Q: The target is a HEAT repeat protein from Streptomyces: MAADPSPALGEALRHLARAVGRYEDDASYADGHDRWALYRAAMDTPAALPFLFDAVSLEPDGPLASGVVGDVLERVPGDERERWVGILPPAVRGFSARRARDLGVLESLEQGAVPAAAVDDLIDGWSDWLQGRAVGATADQDVLRVVSRKGRTKRIRQAAVDALRHR

The starting binder is a nanobody: EVQLVESGGGLVQPGGSLRLSCAASGRTLDGYLFGWFRQAPGQEREFVALIDWDDGYADYSDSAKGRFTISRDNAKNTVYLQMNSLKPEDTGVYFCAAWRFGRLSDFYWGQGTQVTVSS

The predicted pose of the binder on its target:
């Protein structure tokens, strides 16, 4: 249910609003959708990320906080991800931590640092999300061939086949 | 524009069971997380369980572990919460939520279903 933010959250929201150019003297931000809109604006404003961190660390709406952290994990360096996952309530951290690890694997694939043989050994343990994103992350045709064979779903396997045709 | 409708709440004695349903409509659910939250009068909503729509990864609050099971039926666009061994402290309004991790989408809440555990 909508309720006025705690004083600490209210202060953090005012700082964030200034950082993204949306400050309003009388904004209450009791409605989570108003907070979401502010958090969304911050994702396009790298200088605002520290203020976003402070506000989200105080966010009472778990789905809202989780969604924001999910977006942020794709925008920050890998060595920042554990810190961002850590501001979520313990009960929802598991999914976010799994996604942060998957993003690390995607970065390694983008860098060409994961041989196709390793992908062949590991892919059955990857999330569906990671398997699908790997197709867009890798330039290595041998990795794409592994995904085209071992991808868990027809959609994942077809995406890899399509990627091979355009290389 | 995902719409969520909860059902299955009711009055039950301690030790009893209920199964809640959350029917989702409005778009494809690929990439969504679903969660169950509950709220007792005068308290903030608290997390109960979540499920990844795509691969079924599930997680639970400490109070739910061992007693509650979240599941989904992709064909029916429905998420379930099976609640066993209910206690009076489980009393509250149970809300379904859906949100997307890592995408520019809104989060969605249902209207809630009342669960009352009373002797």
């Amino acid at each position: 249910m909508a309720a006025d933010p705690s004083p600490a959250l209210g202060e953090a929201l005012r700082h964030l609003a200034r950082a993204v150019g949306r400050y309003e003297d009388d904004a209450s931000y009791a409605d989570g959708h108003d907070r979401w809109a502010l958090y969304r604006a911050a994702m396009d404003t790298p200088a605002a990320l520290p203020f976003l961190f402070d506000a989200v660390s105080l966010e009472p709406d778990g789905p809202l906080a989780s969604g924001v952290v999910g977006d942020v994990l794709e925008r920050v360096p890998g060595d920042e991800r554990e810190r961002w996952v850590g501001i979520l309530p313990p009960a929802v951290r598991g999914f976010s931590a799994r996604r942060a690890r998957d993003l690390g694997v995607l970065e390694s694939l983008e860098q060409g640092a994961v041989p196709a043989a390793a992908v062949d050994d590991l892919i059955d343990g990857w999330s569906d999300w990671l398997q699908g994103r790997a197709v867009g992350a890798t330039a290595d045709q041998d990795v794409l061939r592994v995904v085209s064979r071992k991808g868990r779903t027809k959609r994942i396997r077809q995406a890899a086949v399509d990627a091979l045709r355009h290389r | 524009e995902v719409q969520l409708v909860e059902s299955g709440g009711g009055l039950v004695q301690p030790g009893g069971s209920l199964r809640l349903s959350c029917a989702a409509s409005g778009r494809t659910l690929d990439g969504y997380l679903f969660g169950w939250f509950r709220q007792a009068p005068g308290q903030e909503r608290e997390f109960v369980a979540l499920i990844d729509w795509d691969d079924g990864y599930a997680d639970y609050s400490d109070s739910a572990k061992g007693r509650f099971t979240i599941s989904r039926d992709n064909a029916k666009n429905t998420v379930y919460l099976q609640m066993n061994s209910l206690k009076p402290e489980d009393t509250g309004v149970y809300f379904c939520a859906a949100w997307r991790f890592g995408r520019l989408s809104d989060f969605y809440w249902g209207q809630g279903t009342q669960v009352t555990v009373s002797s």

Where do they meet?

A: Mainly along the target's helices, around His33 and Trp36, Pro63 to Asp71, and Phe95 to Arg99, with loop residues such as Asp61 and Val92 alongside. The nanobody uses CDR2, CDR3 and part of its framework, numbered sequentially along the chain. Every structure and outcome here is computed, and no affinity is measured.

Q: Every substitution is in the binder. What about aspartate 55 to leucine, tryptophan 99 to methionine and phenylalanine 107 to threonine together?

A: In CDR2, Asp55 forms a salt bridge with target Arg98. In CDR3, Trp99 lies against target Pro63 and hydrogen-bonds to Ser66, while Phe107 touches target Gly32, His33, Trp36 and Leu64. Computed binding goes down sharply, and the mutant has no reliable pose. Losing a charge pair and two rings may be too much, but their shares cannot be separated.

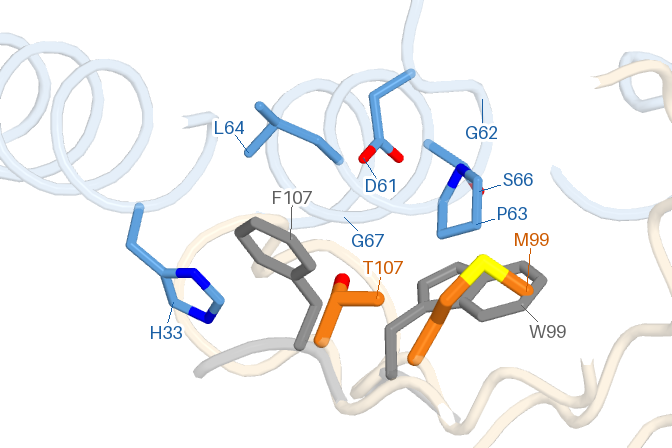
Phenylalanine 107 to threonine and tryptophan 99 to methionine, overlaid on the earlier pose near target His33, Pro63 and Ser66, with old side chains gray, new ones orange and target residues blue. These views use one predicted model apiece and draw its polar contacts as dashes; only those that persist from model to model count as bonds in the text.

Q: And aspartate 54 to lysine with tryptophan 99 to aspartate?

A: Asp54 in CDR2 only grazes target Asp128, whereas Trp99 engages target Pro63 and Ser66. This mutant is predicted to bind far worse, with no dependable placement. Aspartate cannot cover a proline as an indole ring does, which makes position 99 the likelier cause, though it never changes alone.

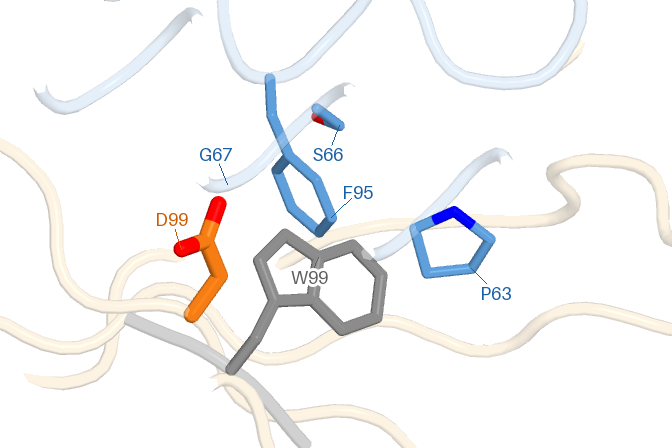
Tryptophan 99 to aspartate, with target Pro63, Ser66 and Gly67.

Q: What does phenylalanine 107 to proline do alone?

A: It removes the ring lying against target His33, Trp36 and Leu64. Predicted binding is much stronger, and this becomes the working design. Pro107 sits on target Pro63 and Leu64, while binder Leu104 gains target Val68 and binder Asp106 hydrogen-bonds to target His33. The compact, rigid proline probably helps CDR3 settle against the helices.

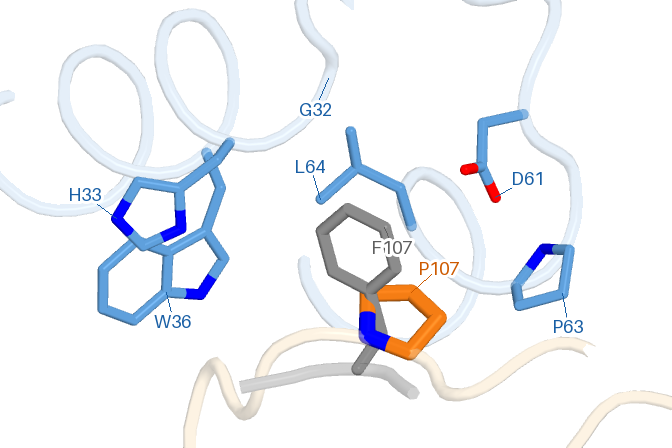
Phenylalanine 107 to proline, with target His33, Trp36, Pro63 and Leu64.

Q: How about tyrosine 57 to alanine?

A: Tyr57 in CDR2 rests against target Gly94, Phe95 and Arg98. The substitution is predicted to impair binding severely. Ala57 only brushes Arg98, and a methyl group seems too short to cover this patch.

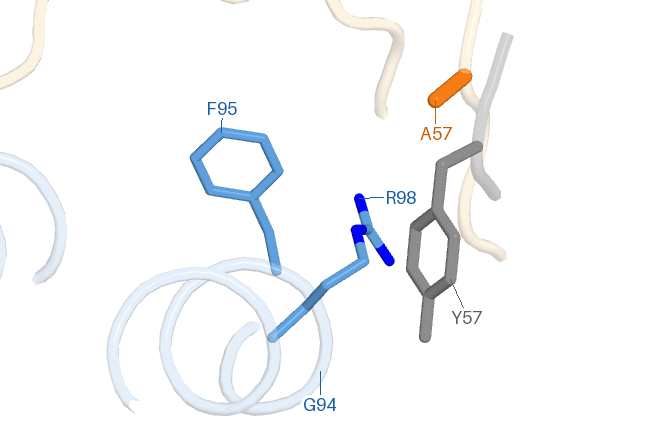
Tyrosine 57 to alanine, with target Gly94, Phe95 and Arg98.

Q: And phenylalanine 101 to leucine?

A: Phe101 in CDR3 reaches between helices to target Ser66, Gly70, Leu73, Phe95, Ser96 and Arg99. Computed binding drops steeply, and no trustworthy pose emerges. With the loop as it stands, the smaller side chain may leave too much space unfilled.

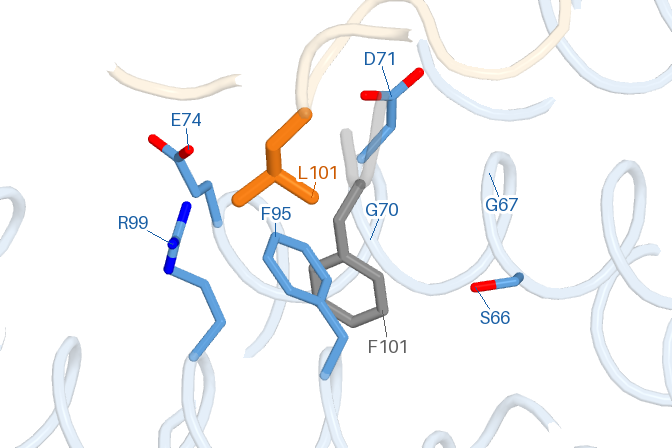
Phenylalanine 101 to leucine, with target Ser66, Gly70, Phe95 and Arg99.

Q: Suppose we combine leucine 50 to isoleucine, leucine 104 to serine and aspartate 106 to proline?

A: Leu50 in CDR2 touches target Val92 and Phe95. In CDR3, Leu104 lies against target Arg40, Val68 and Asp71, and Asp106 contacts target His33 and Trp36. The mutant is predicted to bind better, so all three enter the working design. Ile50 keeps the same partners, Ser104 hydrogen-bonds to Trp36 and Asp71, and Pro106 rests on His33 and Trp36. A hydroxyl may suit the charged Asp71 better, and proline may stiffen the loop, but no single substitution can take the credit.

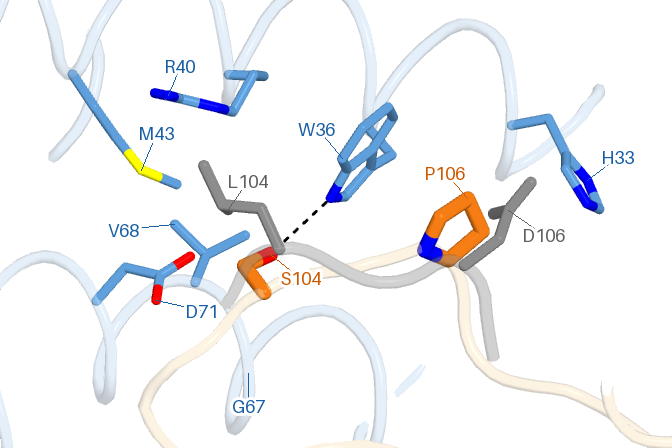
Leucine 104 to serine and aspartate 106 to proline, with target His33, Trp36 and Asp71.

Q: What about isoleucine 50 to methionine with phenylalanine 101 to leucine?

A: Ile50 and Phe101 both touch target Phe95, with Ile50 also on Val92 and Phe101 spanning Ser66 to Arg99. Computed binding goes up, and both are carried forward. Met50 keeps Val92 and Phe95. Leu101 contacts target Gly70, Phe95 and Arg99, retaining a backbone hydrogen bond to Arg99. Given leucine's earlier result, its effect seems to depend on its surroundings, perhaps Met50 or the altered CDR3. The contacts alone do not explain the gain.

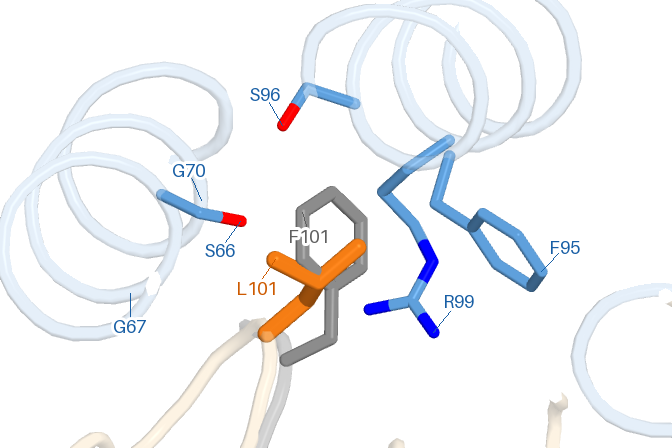
Phenylalanine 101 to leucine, with target Gly70, Phe95 and Arg99.

Q: How do aspartate 54 to glutamate, aspartate 55 to serine and serine 105 to arginine fare?

A: Asp55 pairs with target Arg98 and hydrogen-bonds to the backbone of Asp128. Asp54 and Ser105 only skim target Asp128 and Trp36, respectively. Predicted binding is weaker. Ser55 loses the salt bridge, binder Asp52 and Tyr57 also let go of Arg98, and Glu54 brings negative charge close to Asp128. Arg105 stays marginal, so the disturbed charge network is the likely cause.

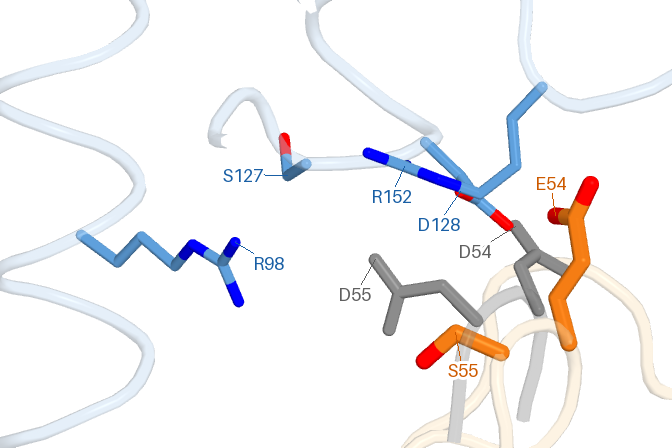
Aspartate 55 to serine and aspartate 54 to glutamate, with target Arg98 and Asp128.

Q: And tyrosine 57 to histidine, leucine 101 to phenylalanine and serine 105 to phenylalanine?

A: Tyr57 covers target Phe95 and Arg98, Leu101 meets target Gly70, Phe95 and Arg99, and Ser105 hardly reaches target Trp36. The mutant is predicted to bind much worse. His57 keeps its partners, Phe105 stays peripheral, and Phe101 touches more of the target. However, binder Met50 loses target Val92, and binder Ser104 loses its backbone hydrogen bond to target Asp71. The larger ring at 101 might displace its neighbours, but the cause is not isolated.

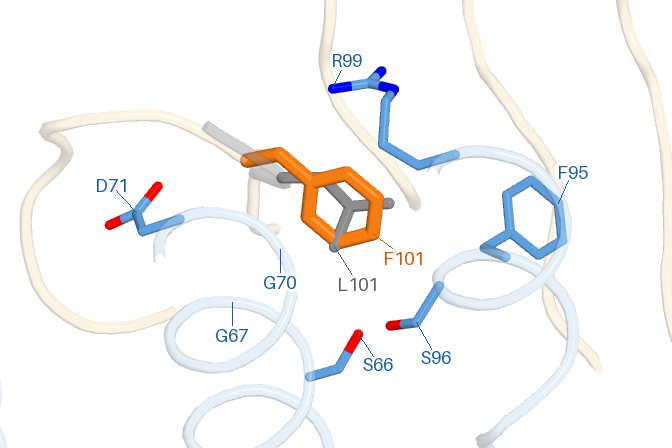
Leucine 101 to phenylalanine, with target Ser66, Gly70, Phe95 and Arg99.

Q: What happens with leucine 33 to phenylalanine and glycine 102 to valine?

A: Leu33 in CDR1 touches target Phe95, and Gly102 in CDR3 lies loosely by target Asp71, Glu74 and Arg99. Computed binding goes down. Phe33 keeps Phe95, Val102 makes only faint contacts, and the backbone of binder Leu101 switches its hydrogen bond from Arg99 to Asp71. Valine may suit these charged surroundings poorly, or the added ring may crowd Phe95.

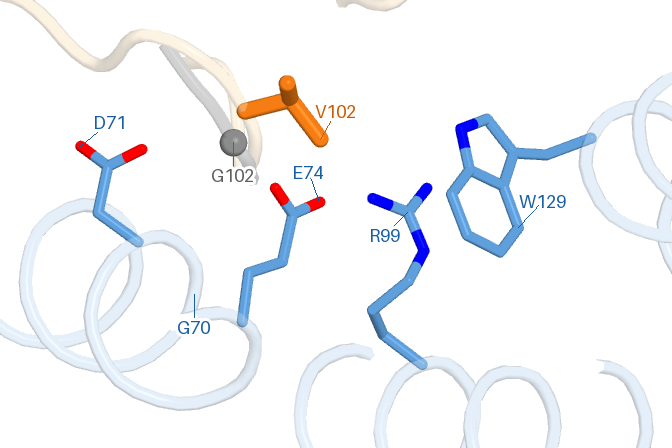
Glycine 102 to valine, with target Asp71, Glu74 and Arg99.

Q: What of isoleucine 51 to valine with proline 106 to threonine?

A: Ile51 in CDR2 scarcely meets target Phe95, while Pro106 rests on target His33 and Trp36. Predicted binding is about the same, so the working design stays. Val51 remains marginal, and Thr106 keeps both partners and adds a hydrogen bond to His33. Small losses elsewhere may offset that bond, but proline appears dispensable here.

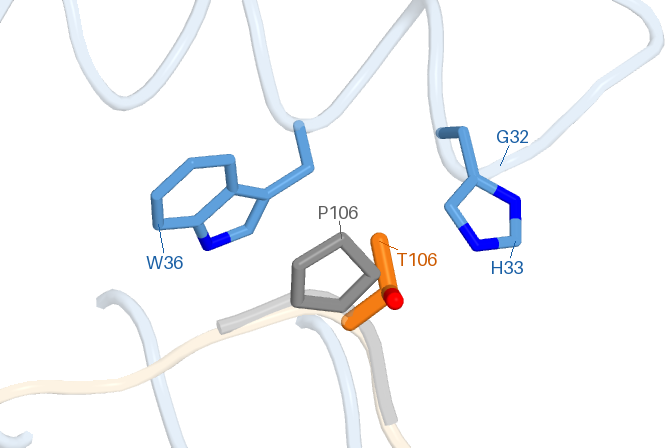
Proline 106 to threonine, with target His33 and Trp36.

Q: And tyrosine 57 to aspartate, glycine 102 to lysine and serine 104 to asparagine?

A: Tyr57 lies on target Phe95 and Arg98, Gly102 makes little contact, and Ser104 hydrogen-bonds to target Trp36 and Asp71. Together the substitutions are predicted to impair binding. Asp57 gains a salt bridge to Arg98, but Lys102 finds no firm partner, Asn104 loses the serine's bonds, and binder Leu101 comes off Phe95. The losses along CDR3 plausibly outweigh the new charge pair.

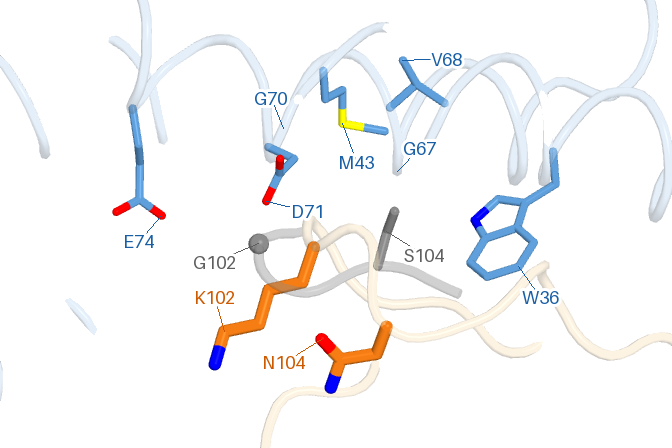
Serine 104 to asparagine and glycine 102 to lysine, with target Trp36, Asp71 and Glu74.

Q: What about glycine 102 to serine alone?

A: Gly102 only brushes target Gly70, Asp71, Glu74 and Arg99. Computed binding is essentially unchanged, and glycine is kept. Ser102 hydrogen-bonds to Glu74 and Arg99, while binder Leu101 shifts its backbone bond from Arg99 to Asp71. The new bonds may merely replace bonds to water.

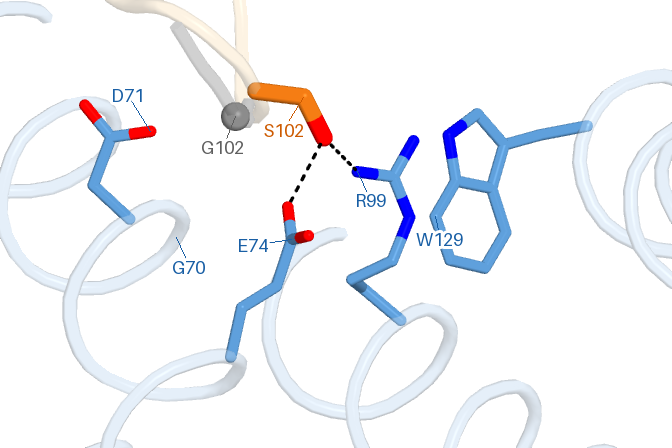
Glycine 102 to serine, with target Asp71, Glu74 and Arg99.

Q: And tyrosine 57 to leucine?

A: Tyr57 touches target Phe95 and Arg98. The mutant is predicted to bind about as well, and is not adopted. Leu57 keeps Phe95 but not Arg98, and binder Asp55 leaves target Asp128. Compared with alanine, this suggests that reaching Phe95 matters more than being aromatic.

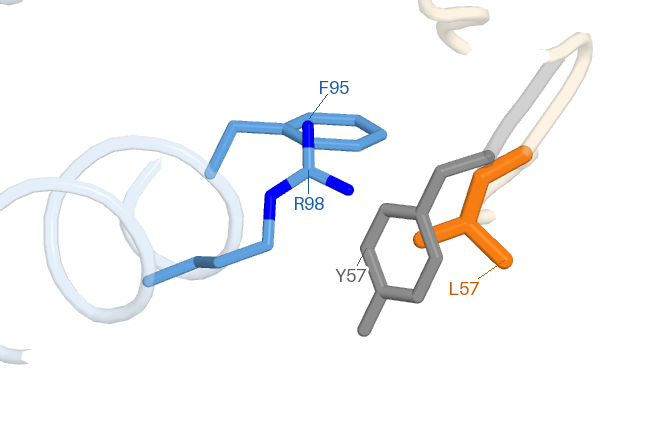
Tyrosine 57 to leucine, with target Phe95 and Arg98.

Q: How about tyrosine 57 to glutamine, arginine 100 to leucine and serine 105 to methionine?

A: Tyr57 has the same two partners, while in CDR3 Arg100 and Ser105 just graze target Gly67 and Trp36, respectively. Predicted binding holds roughly level, leaving the working design as it is. Gln57 lies on target Phe95 and hydrogen-bonds to Arg98, apparently standing in for tyrosine. Leu100 and Met105 contribute little contact.

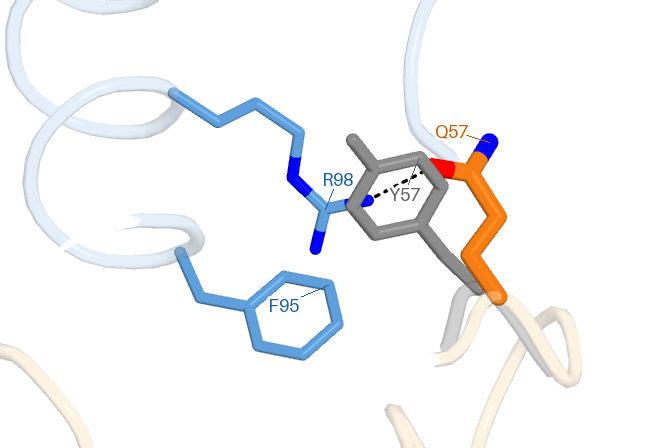
Tyrosine 57 to glutamine, with target Phe95 and Arg98.

Q: What does proline 107 to serine do?

A: Pro107 sits against target Pro63 and Leu64. Computed binding falls a long way, and the mutant cannot be placed with confidence. Serine is small too, so proline's advantage probably comes from its nonpolar ring and constrained backbone as well as its size.

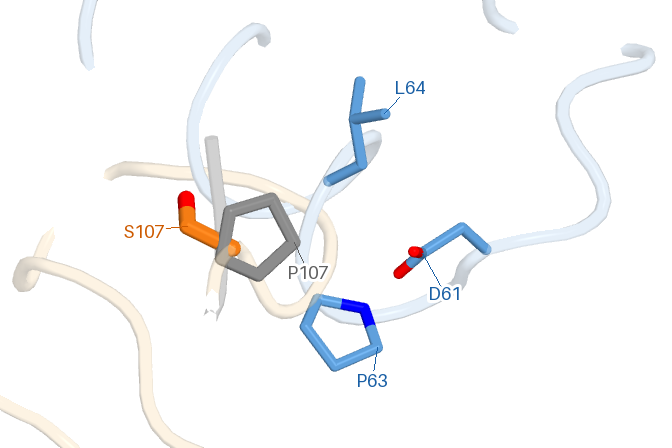
Proline 107 to serine, overlaid on the earlier pose near target Asp61, Pro63 and Leu64.

Q: Which design comes out best overall?

A: The working design with leucine 50 to methionine, phenylalanine 101 to leucine, leucine 104 to serine, aspartate 106 to proline and phenylalanine 107 to proline. It is predicted to bind far better than the start, with a confidently modelled interface.

Its sequence is: EVQLVESGGGLVQPGGSLRLSCAASGRTLDGYLFGWFRQAPGQEREFVAMIDWDDGYADYSDSAKGRFTISRDNAKNTVYLQMNSLKPEDTGVYFCAAWRLGRSSPPYWGQGTQVTVSS

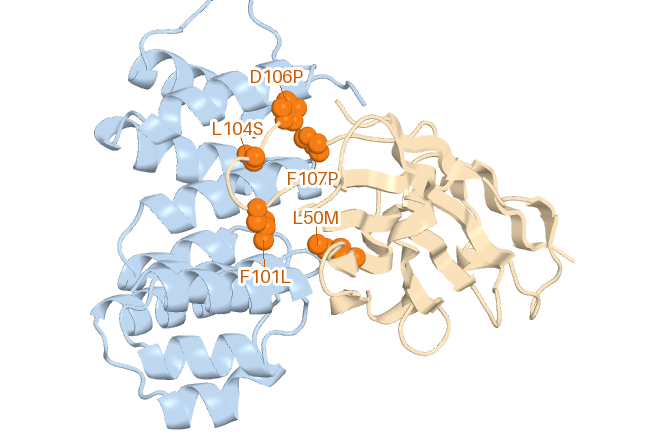
The whole final complex, with the target pale blue, the binder pale orange and side chains that differ from the start as orange spheres.

Q: So what does this target want from a binder?

A: The predictions favor proline at binder position 107 against target Pro63 and Leu64, with Trp99 retained beside Pro63 and Ser66. They favor nonpolar cover for target Phe95 from binder Leu33, Met50 and Leu101, although the preference at 101 depends on context. Position 57 should also reach Phe95, as tyrosine, leucine and glutamine do.

On the polar side, they favor binder Asp52 and Asp55 at target Arg98, and a small hydrogen-bonding Ser104 at target Trp36 and Asp71. Position 106 accepts proline or threonine, and 102 glycine or serine. Avoid alanine at 57 and serine at 107, and be wary of replacing Trp99, enlarging 102 beyond serine or adding negative charge near target Asp128, though those last three appear only in combinations.